# A minibinder against a Clostridiaceae DUF4489 protein

A loop proline is the landmark of this site, standing beside strands rich in alanine, valine and threonine. It belongs to the target, a DUF4489 domain-containing protein from Clostridiaceae. All structures and binding effects described here were computed, not measured.

Target sequence: MSDINLNNDYRHNCKINEPNLVILKCGEAGQIILPDTTPGGTTATIATVTIDTSKFCNPCTKLEFTSNIIATPTSPTAPVVGTLNFQVFRFCNDQQPIPIGGQFSLAVAQATAVPASTIFTFFVCDCNQCLNGCCTYAITVTAAGTIITGNIGVFAARLAAITVDNPE

Starting binder sequence: GHAPEFLNIEGATIERLKALARAIRLAIRELARQGGSPESRAYRQLFREALEAIREKIEELKEEEEEQ

Structure prediction before any mutation:
């Protein structure tokens, strides 16, 4: 039997580049409970992830956030109404925090006797940064208005980062 | 009508729906006092749509009670 060599047949019109550098980091899970009457403007950091871009020339990072939102009325007949804003920030070395992407909004309006649960997730991209070093991404949640007659919990909140080197 | 997905009114009584409508009207007023940010305008618009859906649901439930 003769060996079959296919190297020349399909590479004639194509060059295969070296793989780009890729780093994946997953942050630890966080949580917060925003109780009834939590004032509008209340803000907390609920998840972080840190990535070292010192080996990258042109890093491009995709940040993914996921959480389980649970709205619990204070009594079996009480409604729950709340509005939550989520914002990602970047902190690199000694630089000031920079907002990444826009605010993501979640409204809750509930009249059922049971707690309501939903998955809340989004992603943002942070590209075209000219940074060498360690960057921490943090996500904050802010009650846009006062939480009305119930608790809103943000559970299992995780921020993950995948960074690739995005050459020209 | 179709209720917006964030609005959870399945199985609610007319009394609970009225309580939710009152809470939503309070939320709209509070958001308006915070000024005219794009986020505040979006929340207020969503809540106004929720109030319409709640009104329609209350009407539907009242008609069902009268038929029984």
């Amino acid at each position: 039997m003769s060996d079959i060599n296919l190297n020349n047949d399909y590479r004639h019109n194509c060059k295969i580049n070296e793989p780009n550098l890729v780093i994946l980091k997953c942050g630890e899970a966080g949580q917060i409970i925003l109780p009834d009457t939590t004032p509008g403007g209340t803000t907390a950091t609920i998840a972080t992830v840190t990535i070292d871009t010192s080996k990258f020339c042109n890093p491009c990072t995709k940040l993914e956030f996921t959480s389980n939102i649970i709205a619990t009325p204070t009594s079996p007949t009480a409604p729950v109404v709340g509005t939550l804003n989520f914002q990602v920030f970047r902190f690199c070395n000694d630089q000031q925090p920079i907002p990444i992407g826009g605010q993501f909004s979640l409204a809750v309006a509930q009249a059922t006797a049971v707690p309501a649960s939903t998955i809340f997730t989004f992603f943002v991209c942070d590209c075209n940064q000219c940074l060498n070093g360690c960057c921490t991404y943090a996500i904050t949640v802010t009650a846009a208005g006062t939480i009305i007659t119930g608790n809103i919990g943000v559970f299992a909140a995780r921020l993950a980062a995948i960074t690739v080197d995005n050459p020209e | 009508g179709h209720a917006p997905e964030f609005l959870n009114i399945e199985g609610a009584t007319i009394e609970r729906l009225k309580a939710l409508a009152r809470a939503i009207r309070l939320a709209i007023r509070e958001l308006a006092r915070q000024g005219g940010s794009p986020e505040s305008r979006a929340y207020r618009q969503l809540f106004r749509e929720a109030l319409e859906a709640i009104r329609e649901k209350i009407e539907e439930l009242k008609e069902e009670e009268e038929e029984q």

The 68-residue binder began with an N-terminal strand and two helices at the interface. Its strand lay against target A107 and A109–A111, its first helix ran from the landmark P79 to target A144 and T146, and its second helix covered target V81, T83 and S105. A script chose the swaps, applying each step to the current lead, meaning the best design up to that point.

## 1. Q34→Y

With Q34→Y, predicted binding suffered greatly. In the binder's first helix, Q34 had hydrogen-bonded to the backbone of target A144. The variant could not be placed reliably on the target. A rigid ring may have been unable to replace the flexible amide in this setting, and the starting design stayed the lead.

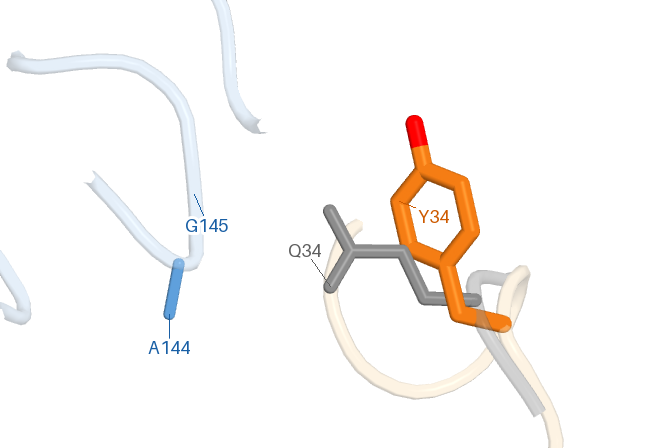
Q34→Y near target A144 and G145, laid onto the earlier pose, with the old side chain gray, the new one orange and target residues blue. Each close-up shows one of several predicted models, with close polar atoms joined by dashes; only those that persist from model to model count as bonds in the text.

## 2. F6→G and E10→L

The binder bearing F6→G and E10→L fell far short of the current lead in the predictions. Binder F6 had rested against target A107 and A109, while E10, in a loop, only grazed target T112. No dependable pose emerged. Glycine removes the ring and tends to loosen a strand, a plausible cost, though the two swaps were not separated.

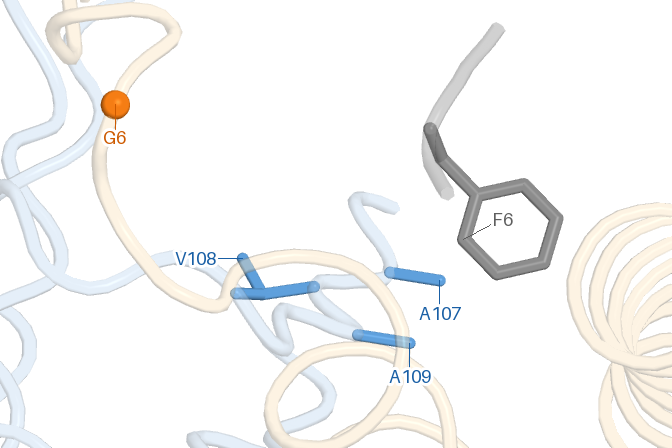
F6→G beside target A107, V108 and A109, laid onto the earlier pose.

## 3. F47→Y

F47→Y was predicted to be unfavorable. From the binder's second helix, F47 had contacted target V81, T83 and A107, a largely nonpolar patch. The variant's placement was uncertain, but the added hydroxyl may have crowded that patch or lacked a hydrogen-bond partner.

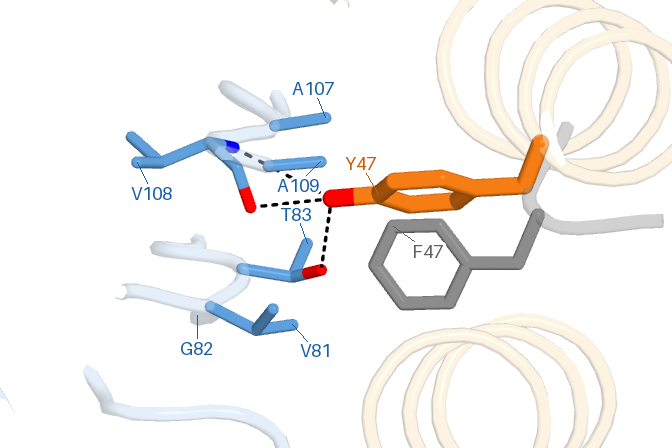
F47→Y with target V81, T83, A107 and A109.

## 4. A27→V and E30→L

What A27→V and E30→L produced was much weaker predicted binding. Both lay in the binder's first helix, where A27 had lightly brushed target V81 and I148, and E30 had hydrogen-bonded to target T146 and its backbone. The model found no convincing arrangement. Leucine cannot make those bonds and valine is a poor helix former, so either could have contributed.

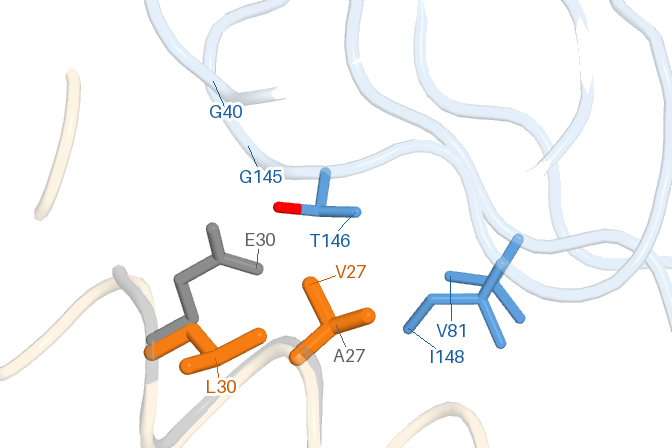
A27→V and E30→L near target V81, G145, T146 and I148, laid onto the earlier pose.

## 5. A27→E and E39→N

As for A27→E with E39→N, predicted binding improved, and this variant became the current lead. Where the alanine had hardly reached the target, binder E27 lay along target V81, G82 and G145 and hydrogen-bonded to the T83 side chain and the backbones of T83 and T146. Glutamate seemed well suited, with a nonpolar stem for the valine and a carboxylate for the polar groups beyond.

In the binder's second helix, N39 replaced a faint contact with target Q103 by hydrogen bonds to Q103 and S105. Binder Y43 meanwhile traded its bonds to target L84 and N85 for one to the S105 backbone. The gain belonged to the pair of swaps.

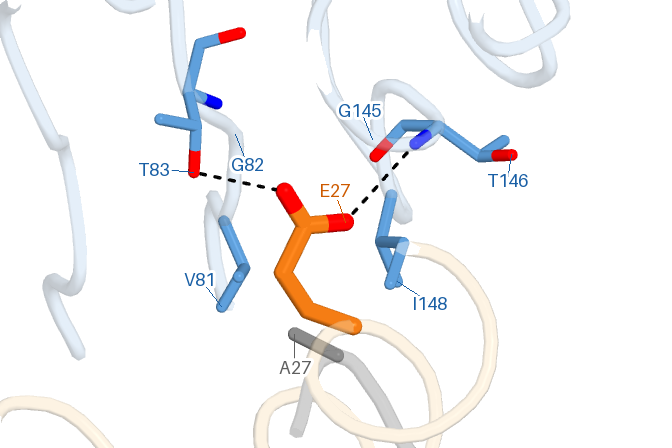
A27→E among target V81, G82, T83, G145 and T146.

## 6. E5→I and F6→A

The variant carrying E5→I and F6→A underperformed the current lead in the model and was dropped. Binder I5 gained a contact with target A107, where the glutamate had had no steady partner. Binder A6 made backbone hydrogen bonds with target A107 and A109 in place of the ring's packing. However, binder E27 lost target V81 and the T83 backbone. Better strand pairing apparently did not offset these losses.

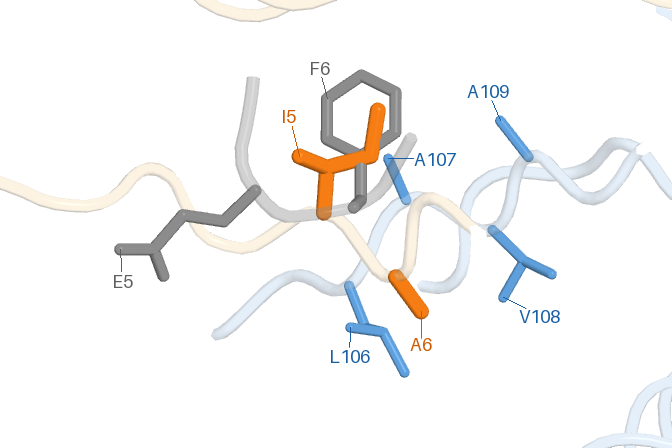
E5→I and F6→A along target L106 to A109.

## 7. F6→W and A23→S

F6→W with A23→S proved strongly unfavorable in the predictions. Binder F6 had met target A107 and A109, and binder A23, in the first helix, had met target V81 and I148. The complex could not be modelled with confidence. A larger ring in the strand or a hydroxyl against those hydrocarbon side chains might each have been responsible.

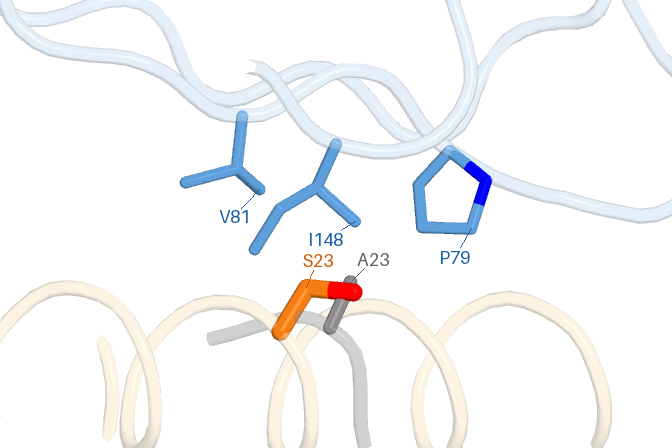
A23→S near target P79, V81 and I148.

## 8. A23→Q

A23→Q produced far weaker predicted binding. The glutamine kept target V81 and exchanged I148 for T149. One helical turn away, binder E27 lost its hydrogen bonds to the backbones of target T83 and T146, as well as its contact with G145. The cost therefore seemed to lie in disturbing a neighbor, while the new amide formed no hydrogen bonds to the target in return.

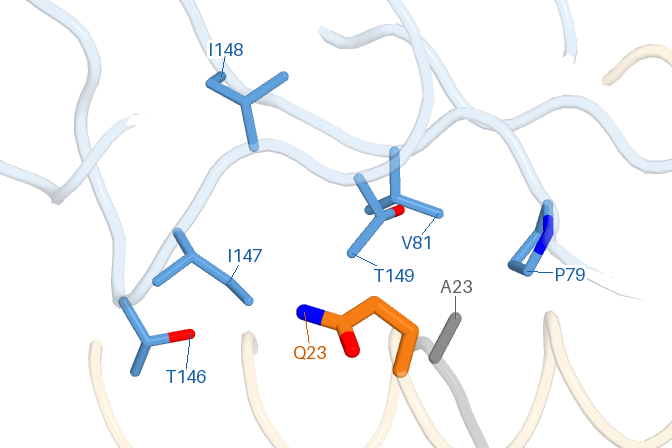
A23→Q with target P79, V81, I148 and T149.

## 9. N39→E

When N39→E restored the original residue, predicted binding suffered. The binder's hydrogen bonds from this position to target Q103 and S105 disappeared, leaving only a marginal contact with Q103. This reversal isolated a contribution from the asparagine, probably because its short amide can both donate and accept hydrogen bonds, whereas a carboxylate only accepts them.

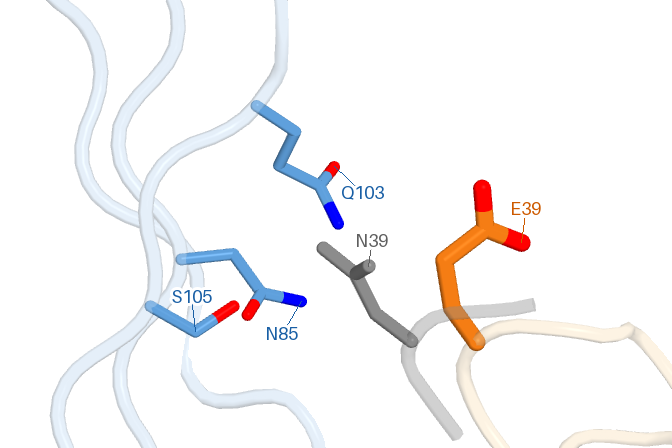
N39→E near target N85, Q103 and S105.

## 10. Q34→Y and Y43→L

The binder bearing Q34→Y and Y43→L was predicted to perform much like the current lead, which was retained. Binder Q34 had by now been lying against target G40, and Y34 extended this to G41 and A144, hydrogen-bonding to both glycine backbones. Binder L43 kept target T83 and S105 but gave up A107 and the bond to the S105 backbone.

Gains and losses may have cancelled. Since Q34→Y alone had fared badly in step 1, its effect appeared to depend on the rest of the binder.

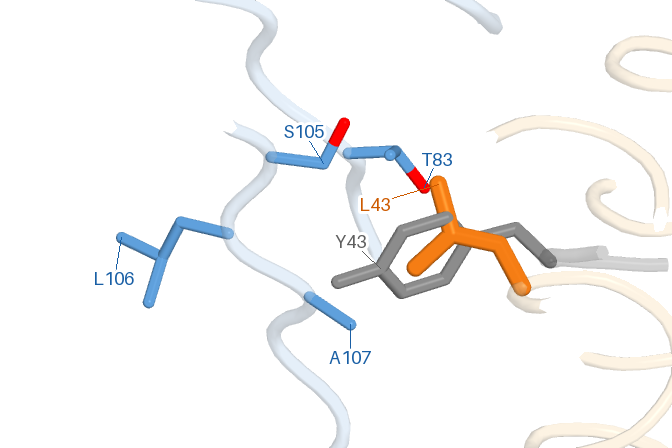
Y43→L against target T83, S105 and A107.

## 11. L7→M and L20→I

The computed effect of L7→M with L20→I was very unfavorable. Binder L7, in the strand, had only skimmed target A109, but L20, in the first helix, had bridged target P79 and A109–A111. No reliable pose was obtained. Isoleucine branches closer to the backbone and may have fitted that space poorly, although the methionine could not be cleared of blame.

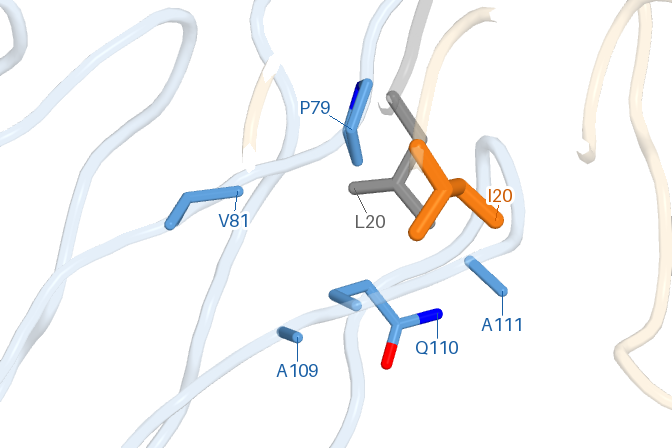
L20→I between target P79 and A109–A111.

## 12. F6→R and A12→K

What came of F6→R and A12→K was much weaker predicted binding. Binder F6 had lain against target A107 and A109, and the binder's loop residue A12 had been just within reach of target A111. The variant's position was left unresolved. Two long, positively charged side chains were plausibly a poor match for these alanines, which offer no countercharge.

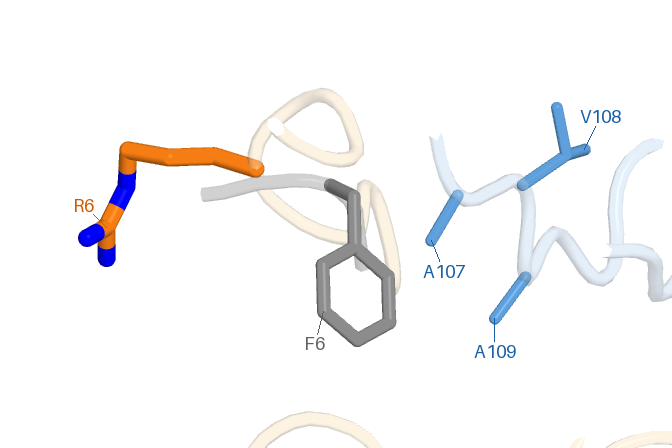
F6→R beside target A107, V108 and A109, laid onto the earlier pose.

## 13. F47→M

On swapping F47→M, predicted binding suffered severely. In the current lead, binder F47 had contacted target V81, and the variant gave no trustworthy pose. Methionine is also nonpolar, so hydrophobicity alone seemed insufficient. The flat, rigid ring may have mattered for the fit or for supporting the binder's own helices.

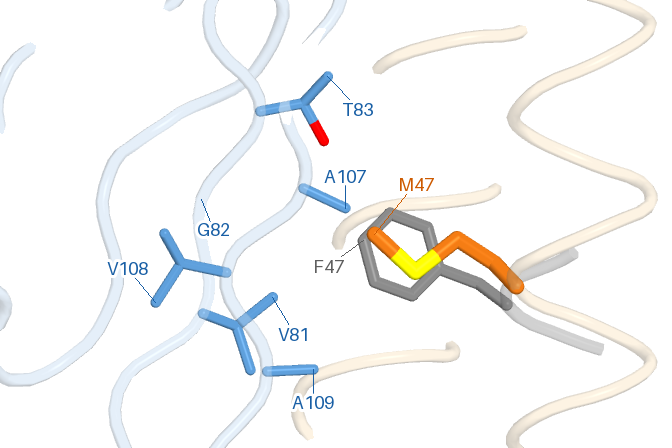
F47→M with target V81, T83, A107 and A109.

## 14. P4→A and E5→I

The binder carrying P4→A and E5→I far outperformed the current lead in the predictions and replaced it. Neither original residue had held a steady target contact. Now binder A4 made backbone hydrogen bonds with target S105 and A107, and I5 rested on A107. The pairing spread along the binder's strand, with H2 bonding to the target S105 backbone and touching F104, and F6 bonding to the A107 backbone while its ring left A107 and A109.

Proline has no backbone NH to donate, so its removal plausibly let the strand pair along the target's edge, helped by isoleucine's preference for strands. Neither swap was tested alone, and E5→I had also been part of the weaker variant in step 6.

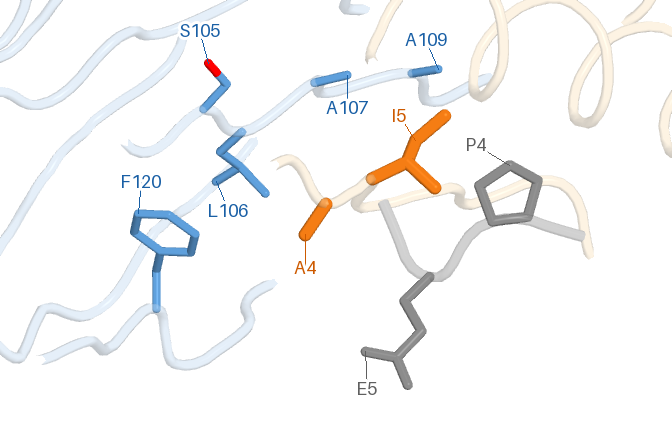
P4→A and E5→I along target S105, L106 and A107, with the old binder laid onto the new pose.

## 15. E10→M and Y43→K

E10→M with Y43→K was computed to be unfavorable. Binder position 10 remained at the fringe of target T112. Binder K43 kept a hydrogen bond to target N85 and contact with S105, but lost the tyrosine's packing against T83 and N85. Binder N8 and A12 also lost their hold on target T112, and N39 its bond to the Q103 backbone. These scattered losses could not be assigned to either swap.

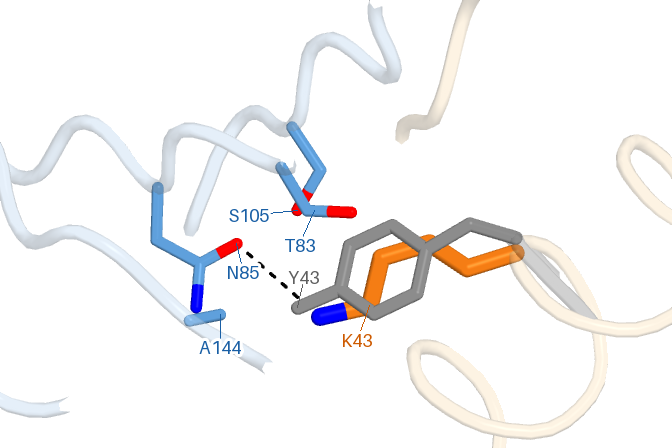
Y43→K near target T83, N85 and S105.

## 16. L17→F and F47→I

L17→F and F47→I together produced far weaker predicted binding. Binder F17, in the first helix, touched target A111 as the leucine had, whereas I47 scarcely reached target A107, on which F47 had rested. Binder N8 and A12 lost target T112, and R16 lost its bond to the target S75 backbone. The result agreed with the earlier replacements of F47, but L17→F may have shared the cost.

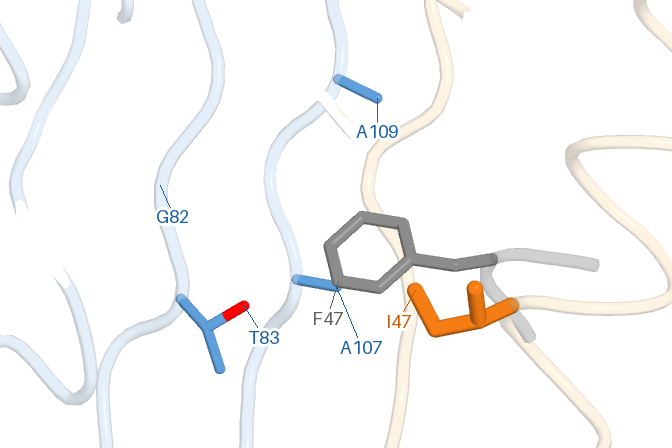
F47→I near target T83, A107 and A109.

## 17. Y43→T

With Y43→T, predicted binding improved, and the variant became the current lead. The tyrosine had covered target T83, N85 and S105 and hydrogen-bonded to N85, while the threonine only brushed T83, S105 and A107. The one gain was a hydrogen bond from binder E27 to the target T83 backbone. A compact side chain may have let E27 settle more closely, which would fit the lack of improvement in variants carrying the larger leucine or lysine.

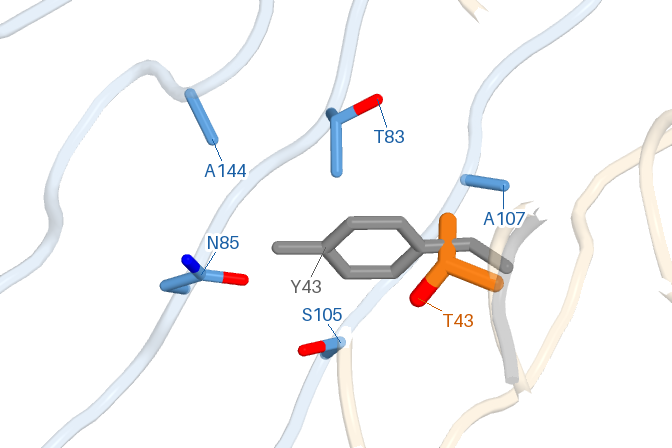
Y43→T with target T83, N85, S105 and A107.

## 18. A23→R

The binder bearing A23→R performed about like the current lead in the model and was not adopted. The arginine kept target V81, added P79, and hydrogen-bonded to T146, T149 and the I147 backbone. Binder E27, however, lost its bond to the target T83 backbone. As with glutamine in step 8, a long side chain here unsettled E27, but this time new bonds seemed to compensate.

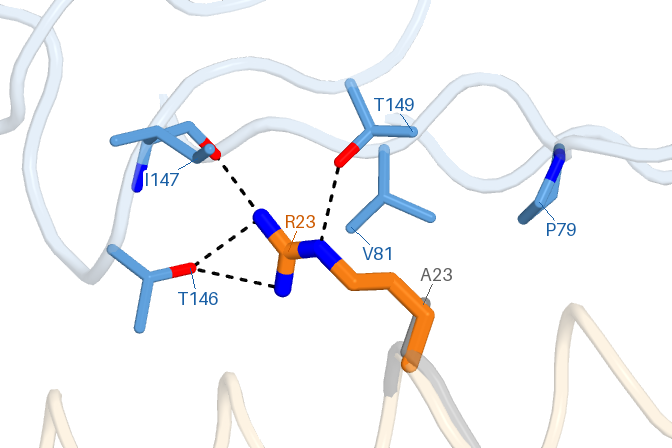
A23→R with target P79, V81, T146, I147 and T149.

## 19. F6→K and E27→K

The prediction for F6→K with E27→K was unfavorable. Binder F6 had been lying against target V108, A116, S117 and T118. K6 preserved the backbone pairing with target A107 and A109 but kept only T118 from that patch. Binder K27 stayed on target V81 and bonded to the backbones of A144 and T146, yet lost the glutamate's bonds to T83 and the T146 side chain. Either loss could explain the decline.

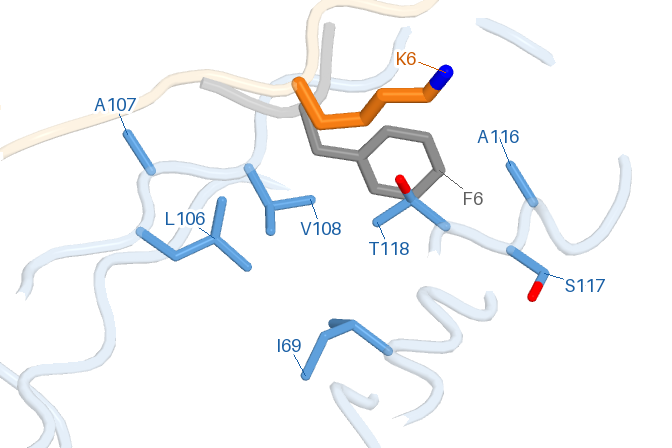
F6→K with target V108, A116, S117 and T118.

## The final design

The best design was the lead from step 17, carrying P4→A, E5→I, A27→E, E39→N and Y43→T. It was predicted to bind far better than the starting binder, with a confidently modelled interface.

Final binder sequence: GHAAIFLNIEGATIERLKALARAIRLEIRELARQGGSPNSRATRQLFREALEAIREKIEELKEEEEEQ

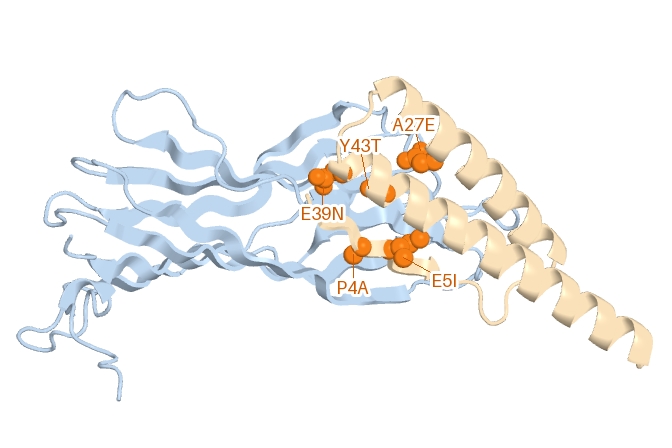
The final complex, with the target pale blue, the binder pale orange and the side chains that differ from the start as orange spheres.

## What the target wants

The predictions favored a binder strand paired backbone to backbone with target Q103–T112, through binder H2, A4, F6 and N8. Alanine in place of proline at binder position 4, together with isoleucine at 5, gave the largest gain. Phenylalanine at 6 covered target V108 and A116–T118, and every variant lacking it did worse, though each carried a second swap.

In the binder's first helix, the favored arrangement had L20 bridging target P79 and A109–A111, R16 bonding to loop backbones around target S75 and A111, and E27 linking target T83 and T146. Alanine sufficed at binder position 23, where arginine broke even and glutamine was costly. In the second helix, the predictions favored asparagine at 39 for target Q103 and S105, a compact threonine at 43, and phenylalanine at 47.

They argued against replacing binder F47, even with another nonpolar residue, and against swaps that disturbed the hydrogen bonds of E27 without compensation. More tentatively, they disfavored positive charge at binder position 6. Extra contacts alone were no assurance of tighter predicted binding, since a side chain's effect on its neighbors appeared to matter as much as what it touched.